Side-chain changes in a nanobody designed against a DUF1059 protein

A proline, set in a loop just after two consecutive isoleucines, is the most distinctive residue of this largely helical site. The target is a DUF1059 domain-containing protein from Geodermatophilaceae, and the binder is a nanobody with three variable loops, CDR1, CDR2 and CDR3. All structures and effects on binding described here are computed, not measured.

Target sequence: MHPIPHQKENPLKRFACGDIIPGCASSFTAADDEGILVQTRRHAVEAHGAAEPGTDSDVLVRPAIRPA

Starting nanobody: QVQLVESGGALVQPGGSLRLSCAASGFTSSNYDLRWYRQAPGKEREWVAAIIFLLDYTTYEDSVKGRFTISRDDARNTVYLQMNSLKPEDTAVYYCAAKEYLYDSDTGEYSKHTHWGQGTQVTVSS

The predicted pose of the binder on its target:
Amino acid sequence: MHPIPHQKENPLKRFACGDIIPGCASSFTAADDEGILVQTRRHAVEAHGAAEPGTDSDVLVRPAIRPA
Amino acid sequence: QVQLVESGGALVQPGGSLRLSCAASGFTSSNYDLRWYRQAPGKEREWVAAIIFLLDYTTYEDSVKGRFTISRDDARNTVYLQMNSLKPEDTAVYYCAAKEYLYDSDTGEYSKHTHWGQGTQVTVSS
């Protein structure tokens, strides 16, 4: 059995909306990029008027995702 | 090479108005947004307004809400900052900044870069 990668300390990923939209205090965490993007798509639509389904925001968000 | 050229700074009396322009060129990607910052003498540069093109979204620092409006002229690749009801505390060098988002297809890496203009002086004084 191969070792389980550092699951007890599996780094969460984080995105702060203020890195893209100054003044927005929302932040998001997830285990991977896609988990961040699901949240940020909804946030972009609901908070910032993005067109459904909000996937146009992905190109802005992906480069700003960081380890939490 | 990316170029941002601000213009429109002037001396104006309190209560007056100015419109600043930021002409943008030379981007290697179409994924960017434009922002206005300002720096008063002896102070840190502070964010003023932003327009996020992909989201068609504008946002403002609290002290300028209702007085300043950021807008875009797609035909001229220019962003404006309309400043109304100017106050002495608005005195600063105003900078246009661009945040450019790049994708390198050879490495699969995303990156972001901030580009700055030279600044334009706004002075609000009697």

Numbering runs sequentially along each chain and follows no antibody scheme. Each mutant is made from the baseline, the best design so far, and compared with it. The first baseline is the starting nanobody, which has no reliable placement on the target.

Changing threonine 59 to leucine in CDR2 and tyrosine 110 to glutamine in CDR3 is predicted to impair binding. Neither design is placed with confidence, so contacts cannot explain the difference. The baseline stays.

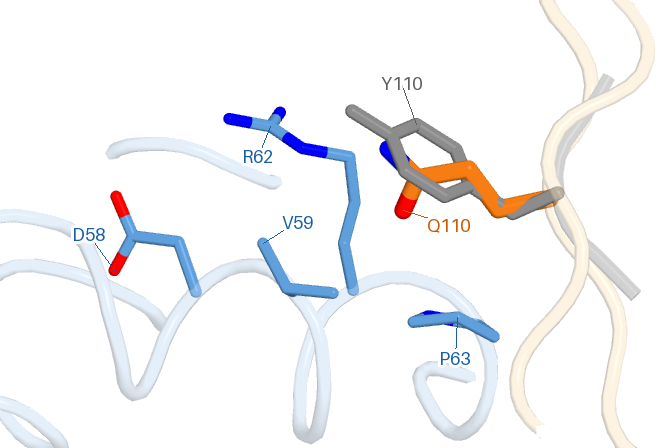
Tyrosine 110 to glutamine near target Asp58, Val59, Arg62 and Pro63, with the old side chain gray, the new one orange and target residues blue. The close-ups each come from a single predicted structure, whose polar contacts are dashed; the text follows the consensus of the predictions, so the two can differ.

The next mutant changes leucine 54 to glycine and leucine 55 to aspartate, and is expected to be a weaker binder. It strips two hydrophobic side chains from CDR2, although its position is too uncertain to link that loss to any contact. Both changes are dropped.

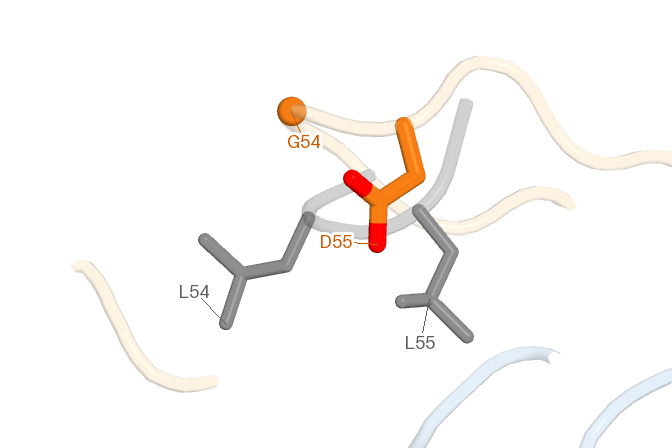
Leucine 54 to glycine and leucine 55 to aspartate, with the old binder laid onto the new pose and no target residue near enough to draw.

For arginine 35 to histidine in CDR1 with lysine 99 to tyrosine in CDR3, the predicted effect is negative. Rings replace two flexible, positively charged side chains, but there is no dependable complex to interpret. The starting design remains the baseline.

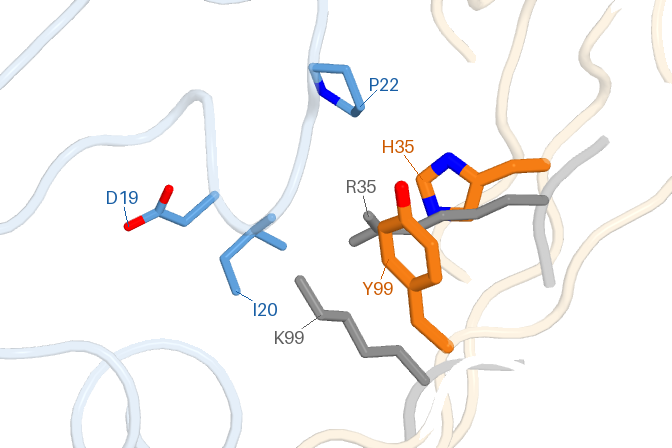
Arginine 35 to histidine and lysine 99 to tyrosine, beside target Asp19, Ile20 and Pro22.

Changing asparagine 31 to tyrosine in CDR1 and leucine 54 to alanine in CDR2 is predicted to improve binding. The nanobody now takes a defined position, with its Ala54 against Leu60 on a target helix, while its Tyr31 makes no consistent contact. A methyl group may fit beside that helix more easily than a branched leucine, though neither change is tested alone. This mutant becomes the baseline.

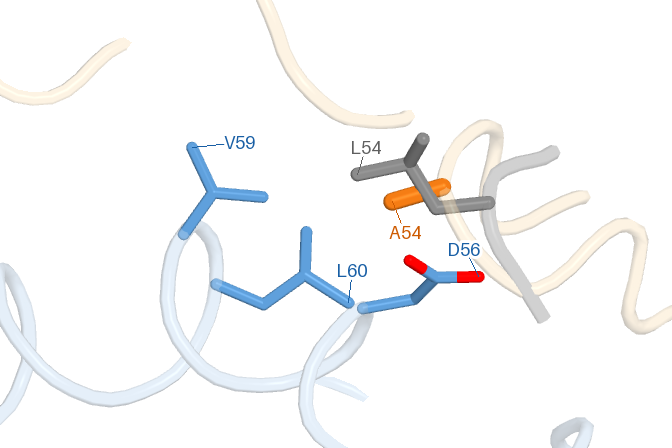
Leucine 54 to alanine, beside target Asp56, Val59 and Leu60.

Leucine 55 to aspartate, combined with tyrosine 101 to proline in CDR3, is expected to reduce affinity sharply. In the baseline, binder Leu55 rests against target Asp56, Ser57 and Leu60, and binder Tyr101 covers target Pro63 and Ala64. The mutant loses its defined position and is discarded. A carboxylate may be repelled by target Asp56, and proline may distort CDR3.

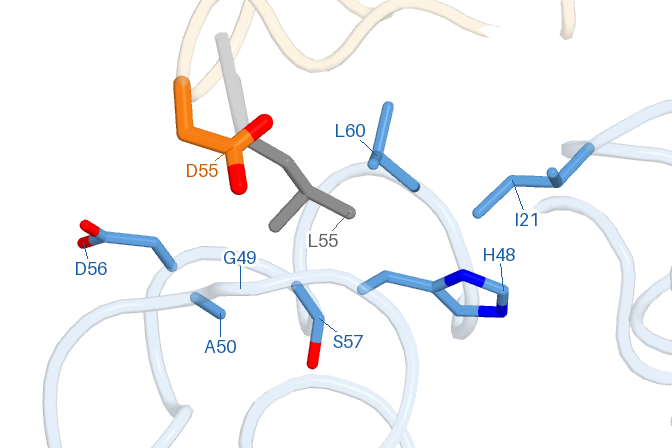
Leucine 55 to aspartate, laid onto the earlier design's pose near target Asp56, Ser57 and Leu60.

With arginine 35 to proline and isoleucine 52 to leucine, the nanobody is expected to be a weaker binder. Its Arg35 hydrogen-bonds to the backbone of target Asp19 and Ile20 and touches Pro22, while its Ile52, in CDR2, meets target Ile20 and Leu60. Proline cannot donate those bonds, and leucine branches differently from isoleucine. Either could explain the mutant's uncertain placement, and neither is kept.

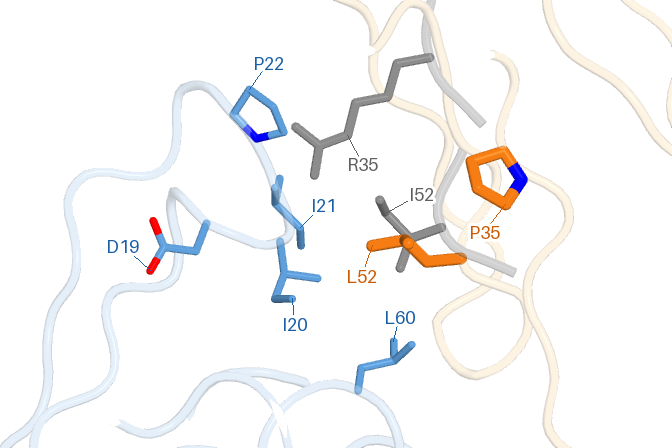
Arginine 35 to proline and isoleucine 52 to leucine, with target Asp19, Ile20, Pro22 and Leu60.

Changing tyrosine 57 to asparagine in CDR2 and tyrosine 101 to methionine is predicted to impair binding. Binder Tyr57 lies against target Ile21 and His48 and hydrogen-bonds to the histidine. Asparagine is probably too short to do both jobs, though the ring over target Pro63 and Ala64 is also removed. No reliable complex emerges, and the baseline stands.

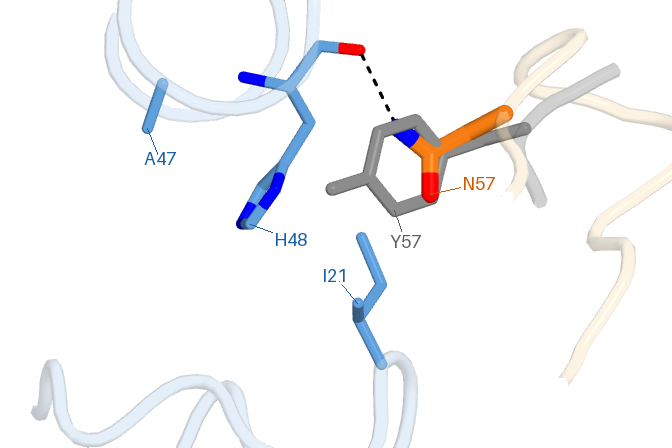
Tyrosine 57 to asparagine, beside target Ile21, Ala47 and His48.

For leucine 55 to glycine with tyrosine 101 to histidine, the predicted effect is strongly negative. Glycine leaves no side chain to cover target Asp56, Ser57 and Leu60, and may loosen CDR2. Histidine offers target Pro63 and Ala64 a smaller, more polar ring. The mutant has no settled orientation and is set aside.

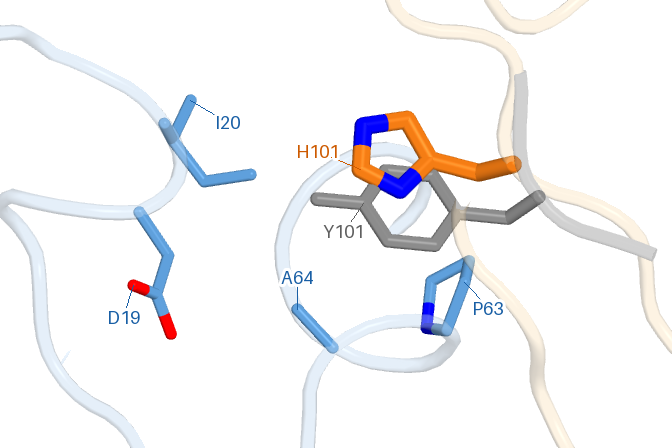
Tyrosine 101 to histidine, laid onto the earlier design's pose near target Asp19, Ile20, Pro63 and Ala64.

A mutant carrying isoleucine 52 to tryptophan and tyrosine 57 to serine is expected to be a much weaker binder. Tryptophan may crowd the space that isoleucine fills beside target Ile20 and Leu60, while serine probably cannot reach target Ile21 and His48 as tyrosine does. The placement becomes uncertain, and the baseline is retained.

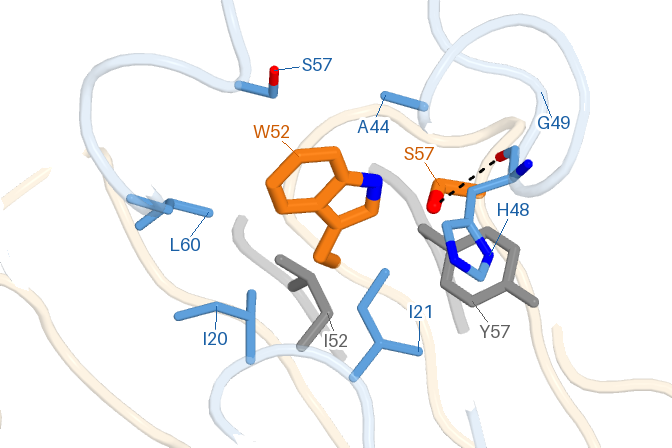
Isoleucine 52 to tryptophan and tyrosine 57 to serine, among target Ile20, Ile21, His48 and Leu60.

Together, alanine 54 to histidine and tyrosine 101 to serine are expected to reduce affinity. The first puts a polar ring where a methyl group meets target Leu60, and the second removes the ring over target Pro63 and Ala64. Crowding or lost packing could account for the poorly defined complex. Neither change goes forward.

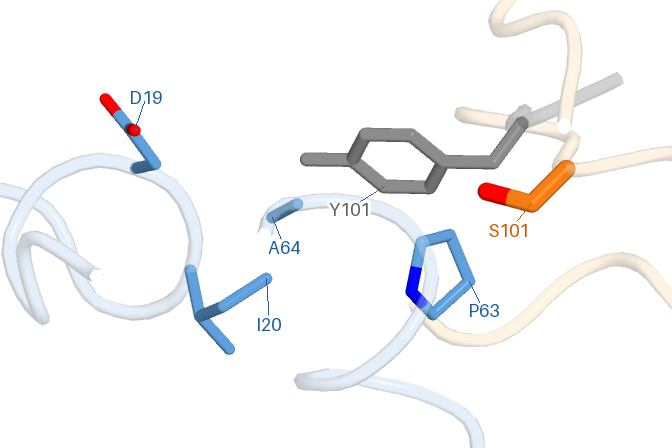
Tyrosine 101 to serine, with target Asp19, Ile20, Pro63 and Ala64.

Changing leucine 55 to glycine and tyrosine 110 to arginine is predicted to impair binding severely. The leucine that covers target Asp56, Ser57 and Leu60 is again missing. Binder Tyr110 lies against target Pro63, and an arginine there might be repelled by the neighbouring target Arg62. The mutant cannot be positioned reliably and is dropped.

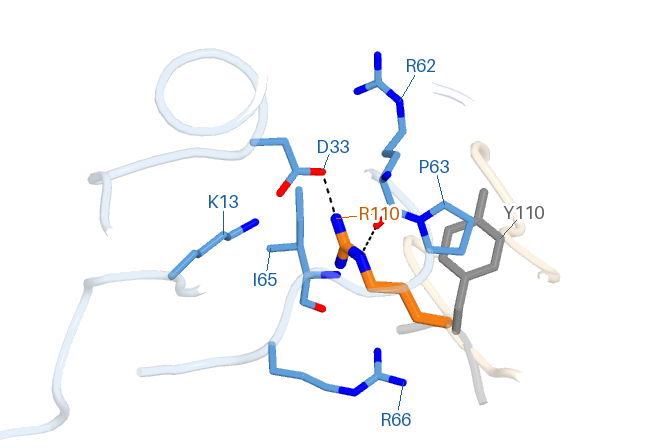
Tyrosine 110 to arginine, near target Arg62, Pro63, Ile65 and Arg66.

Leucine 55 to glutamine with tyrosine 101 to tryptophan has a strongly negative predicted effect. Glutamine brings a polar amide to the contact with target Leu60, and tryptophan adds bulk over target Pro63 and Ala64. The defined placement is lost, and the baseline holds. Charged, minimal and polar replacements for binder Leu55 have all fared poorly, suggesting a need for hydrophobic bulk, although each comes with a second change.

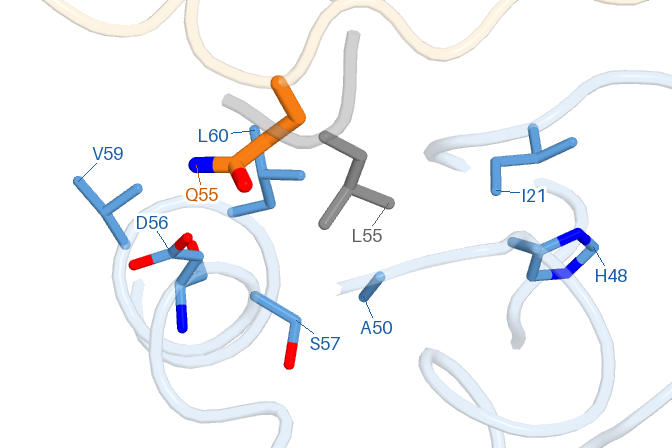
Leucine 55 to glutamine, laid onto the earlier design's pose near target Asp56, Ser57, Val59 and Leu60.

Arginine 35 to serine plus isoleucine 52 to methionine is expected to reduce affinity greatly. Serine is probably too short to reach the backbone of target Asp19 and Ile20, and flexible methionine may fit target Ile20 and Leu60 less snugly than isoleucine. No convincing complex results, so the baseline is unchanged.

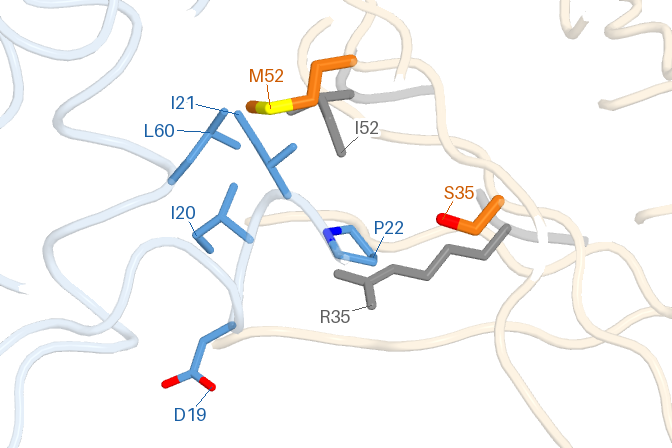
Arginine 35 to serine and isoleucine 52 to methionine, with target Asp19, Ile20, Pro22 and Leu60.

For tyrosine 32 to isoleucine in CDR1 with tyrosine 101 to glutamine, the predicted effect is roughly neutral. Binder Ile32 reaches target Leu60, where the tyrosine had no consistent partner. Binder Gln101 keeps target Pro63 but gives up Ala64, and binder Arg35 loses its bond to the backbone of target Ile20. The gain and losses may cancel. The baseline stays, but a ring at position 101 appears dispensable in this setting.

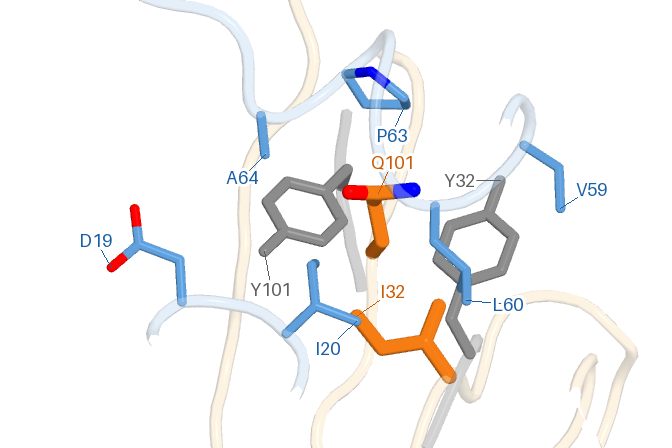
Tyrosine 32 to isoleucine and tyrosine 101 to glutamine, with target Ile20, Leu60, Pro63 and Ala64.

Changing lysine 99 to arginine and tyrosine 110 to histidine is predicted to improve binding greatly. Binder Arg99 keeps the lysine's hydrogen bond to the backbone of target Asp19, and binder His110 touches target Arg62 as well as Pro63. Elsewhere, binder Lys112 gains contact with target Pro63 and Ala64, while binder Ala50 leaves target Pro22. CDR3 seems to settle more closely against the helix, though the credit cannot be divided between the changes. Both enter the baseline.

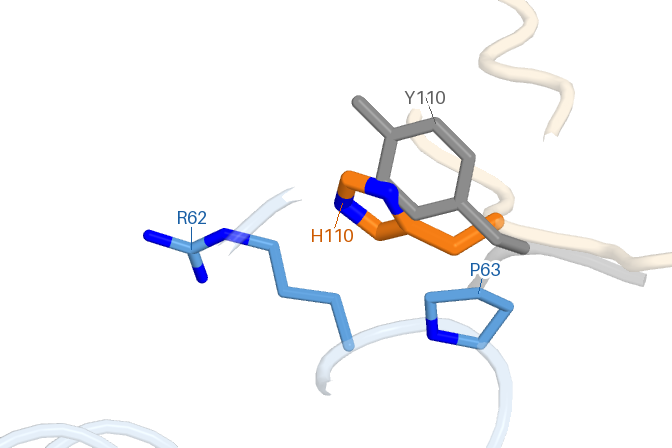
Tyrosine 110 to histidine beside target Arg62 and Pro63, with the old binder laid onto the new pose.

With leucine 55 to glutamine and arginine 99 to tyrosine, the design is expected to be a far weaker binder. A polar group again replaces the leucine beside target Asp56, Ser57 and Leu60, and a rigid tyrosine may be unable to reproduce arginine's bond to the backbone of target Asp19. The mutant lacks a clear position and is not kept.

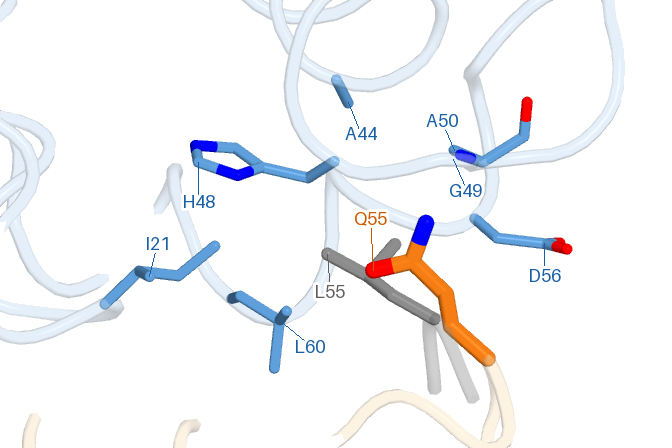
Leucine 55 to glutamine, laid onto the earlier design's pose near target Ile21, His48, Asp56 and Leu60.

For arginine 35 to serine with alanine 54 to phenylalanine, the predicted effect is large and negative. In this baseline, binder Arg35 bonds to the backbone of target Ile20 and binder Ala54 touches target Leu60. Serine likely forfeits the bond, and phenylalanine may be too bulky beside the helix. The complex is no longer well defined, and both changes are rejected.

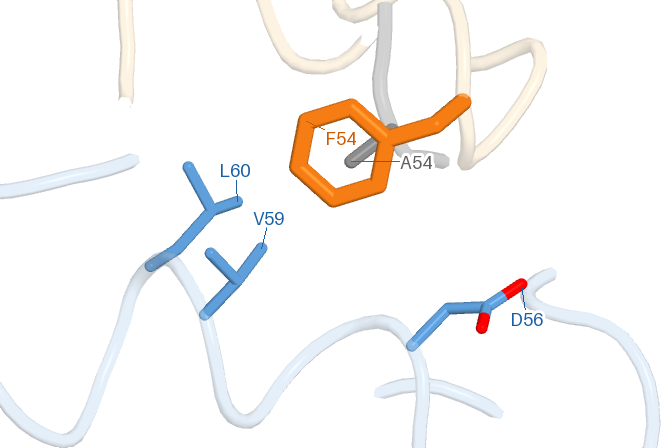
Alanine 54 to phenylalanine, beside target Asp56, Val59 and Leu60.

Leucine 34 to methionine in CDR1 and lysine 112 to methionine in CDR3 are together expected to enhance affinity. Binder residue 34 has no consistent target contact before or after. Binder Met112 keeps the lysine's contacts with target Pro63 and Ala64 and adds Ile20. An uncharged, flexible chain plausibly suits this nonpolar patch better, though an indirect contribution from Met34 remains possible. This mutant is the new baseline.

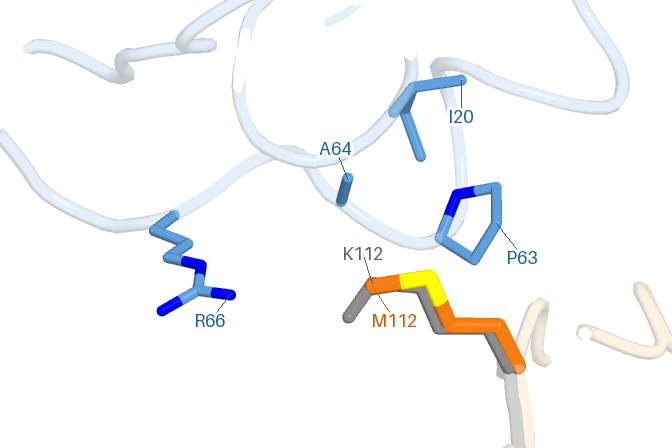
Lysine 112 to methionine, with target Ile20, Pro63, Ala64 and Arg66.

Changing tyrosine 31 to asparagine and histidine 110 to tyrosine, which restores two starting residues, is predicted to impair binding. Binder Tyr31 by now touches target Val59, and asparagine does too. Either residue at binder position 110 meets target Arg62 and Pro63. The contacts therefore do not explain the decline, and the baseline is kept.

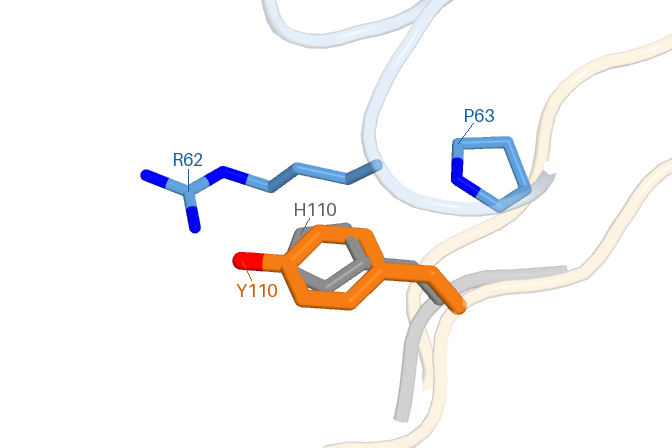
Histidine 110 to tyrosine, beside target Arg62 and Pro63.

The best design overall carries asparagine 31 to tyrosine, leucine 34 to methionine, leucine 54 to alanine, lysine 99 to arginine, tyrosine 110 to histidine and lysine 112 to methionine. Its interface is modelled with confidence, and it is expected to be a much stronger binder than the starting nanobody.

Final nanobody: QVQLVESGGALVQPGGSLRLSCAASGFTSSYYDMRWYRQAPGKEREWVAAIIFALDYTTYEDSVKGRFTISRDDARNTVYLQMNSLKPEDTAVYYCAAREYLYDSDTGEHSMHTHWGQGTQVTVSS

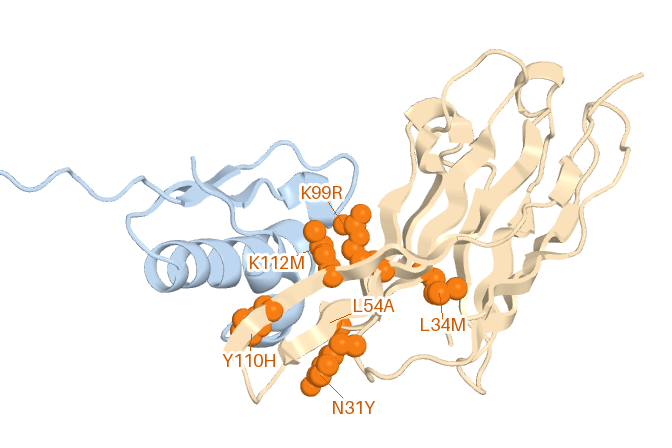
The final complex, with the target pale blue, the binder pale orange and side chains that differ from the start as orange spheres.

Against this target, the predictions favor nonpolar packing supported by hydrogen bonds, although paired changes make each positional preference an inference. In CDR2 they favor a small Ala54 and a hydrophobic Leu55 against target Leu60, with Tyr57 offering a ring and a hydrogen bond to target His48 while covering target Ile21. Long hydrogen-bond donors suit binder positions 35 and 99, where arginines reach the backbone of target Ile20 and Asp19, respectively. In CDR3, a compact His110 suits target Arg62 and Pro63, and an uncharged Met112 spans target Ile20, Pro63 and Ala64. Binder aromatics complete the final interface: Tyr31 on target Val59, framework Trp47 on target Pro22, and Tyr101, which now lies on target Leu60. The predictions disfavor glycine or polar residues at binder position 55, bulky ones at 54, short ones at 57, tyrosine at 99, and replacement of the binder's Arg35 or Ile52.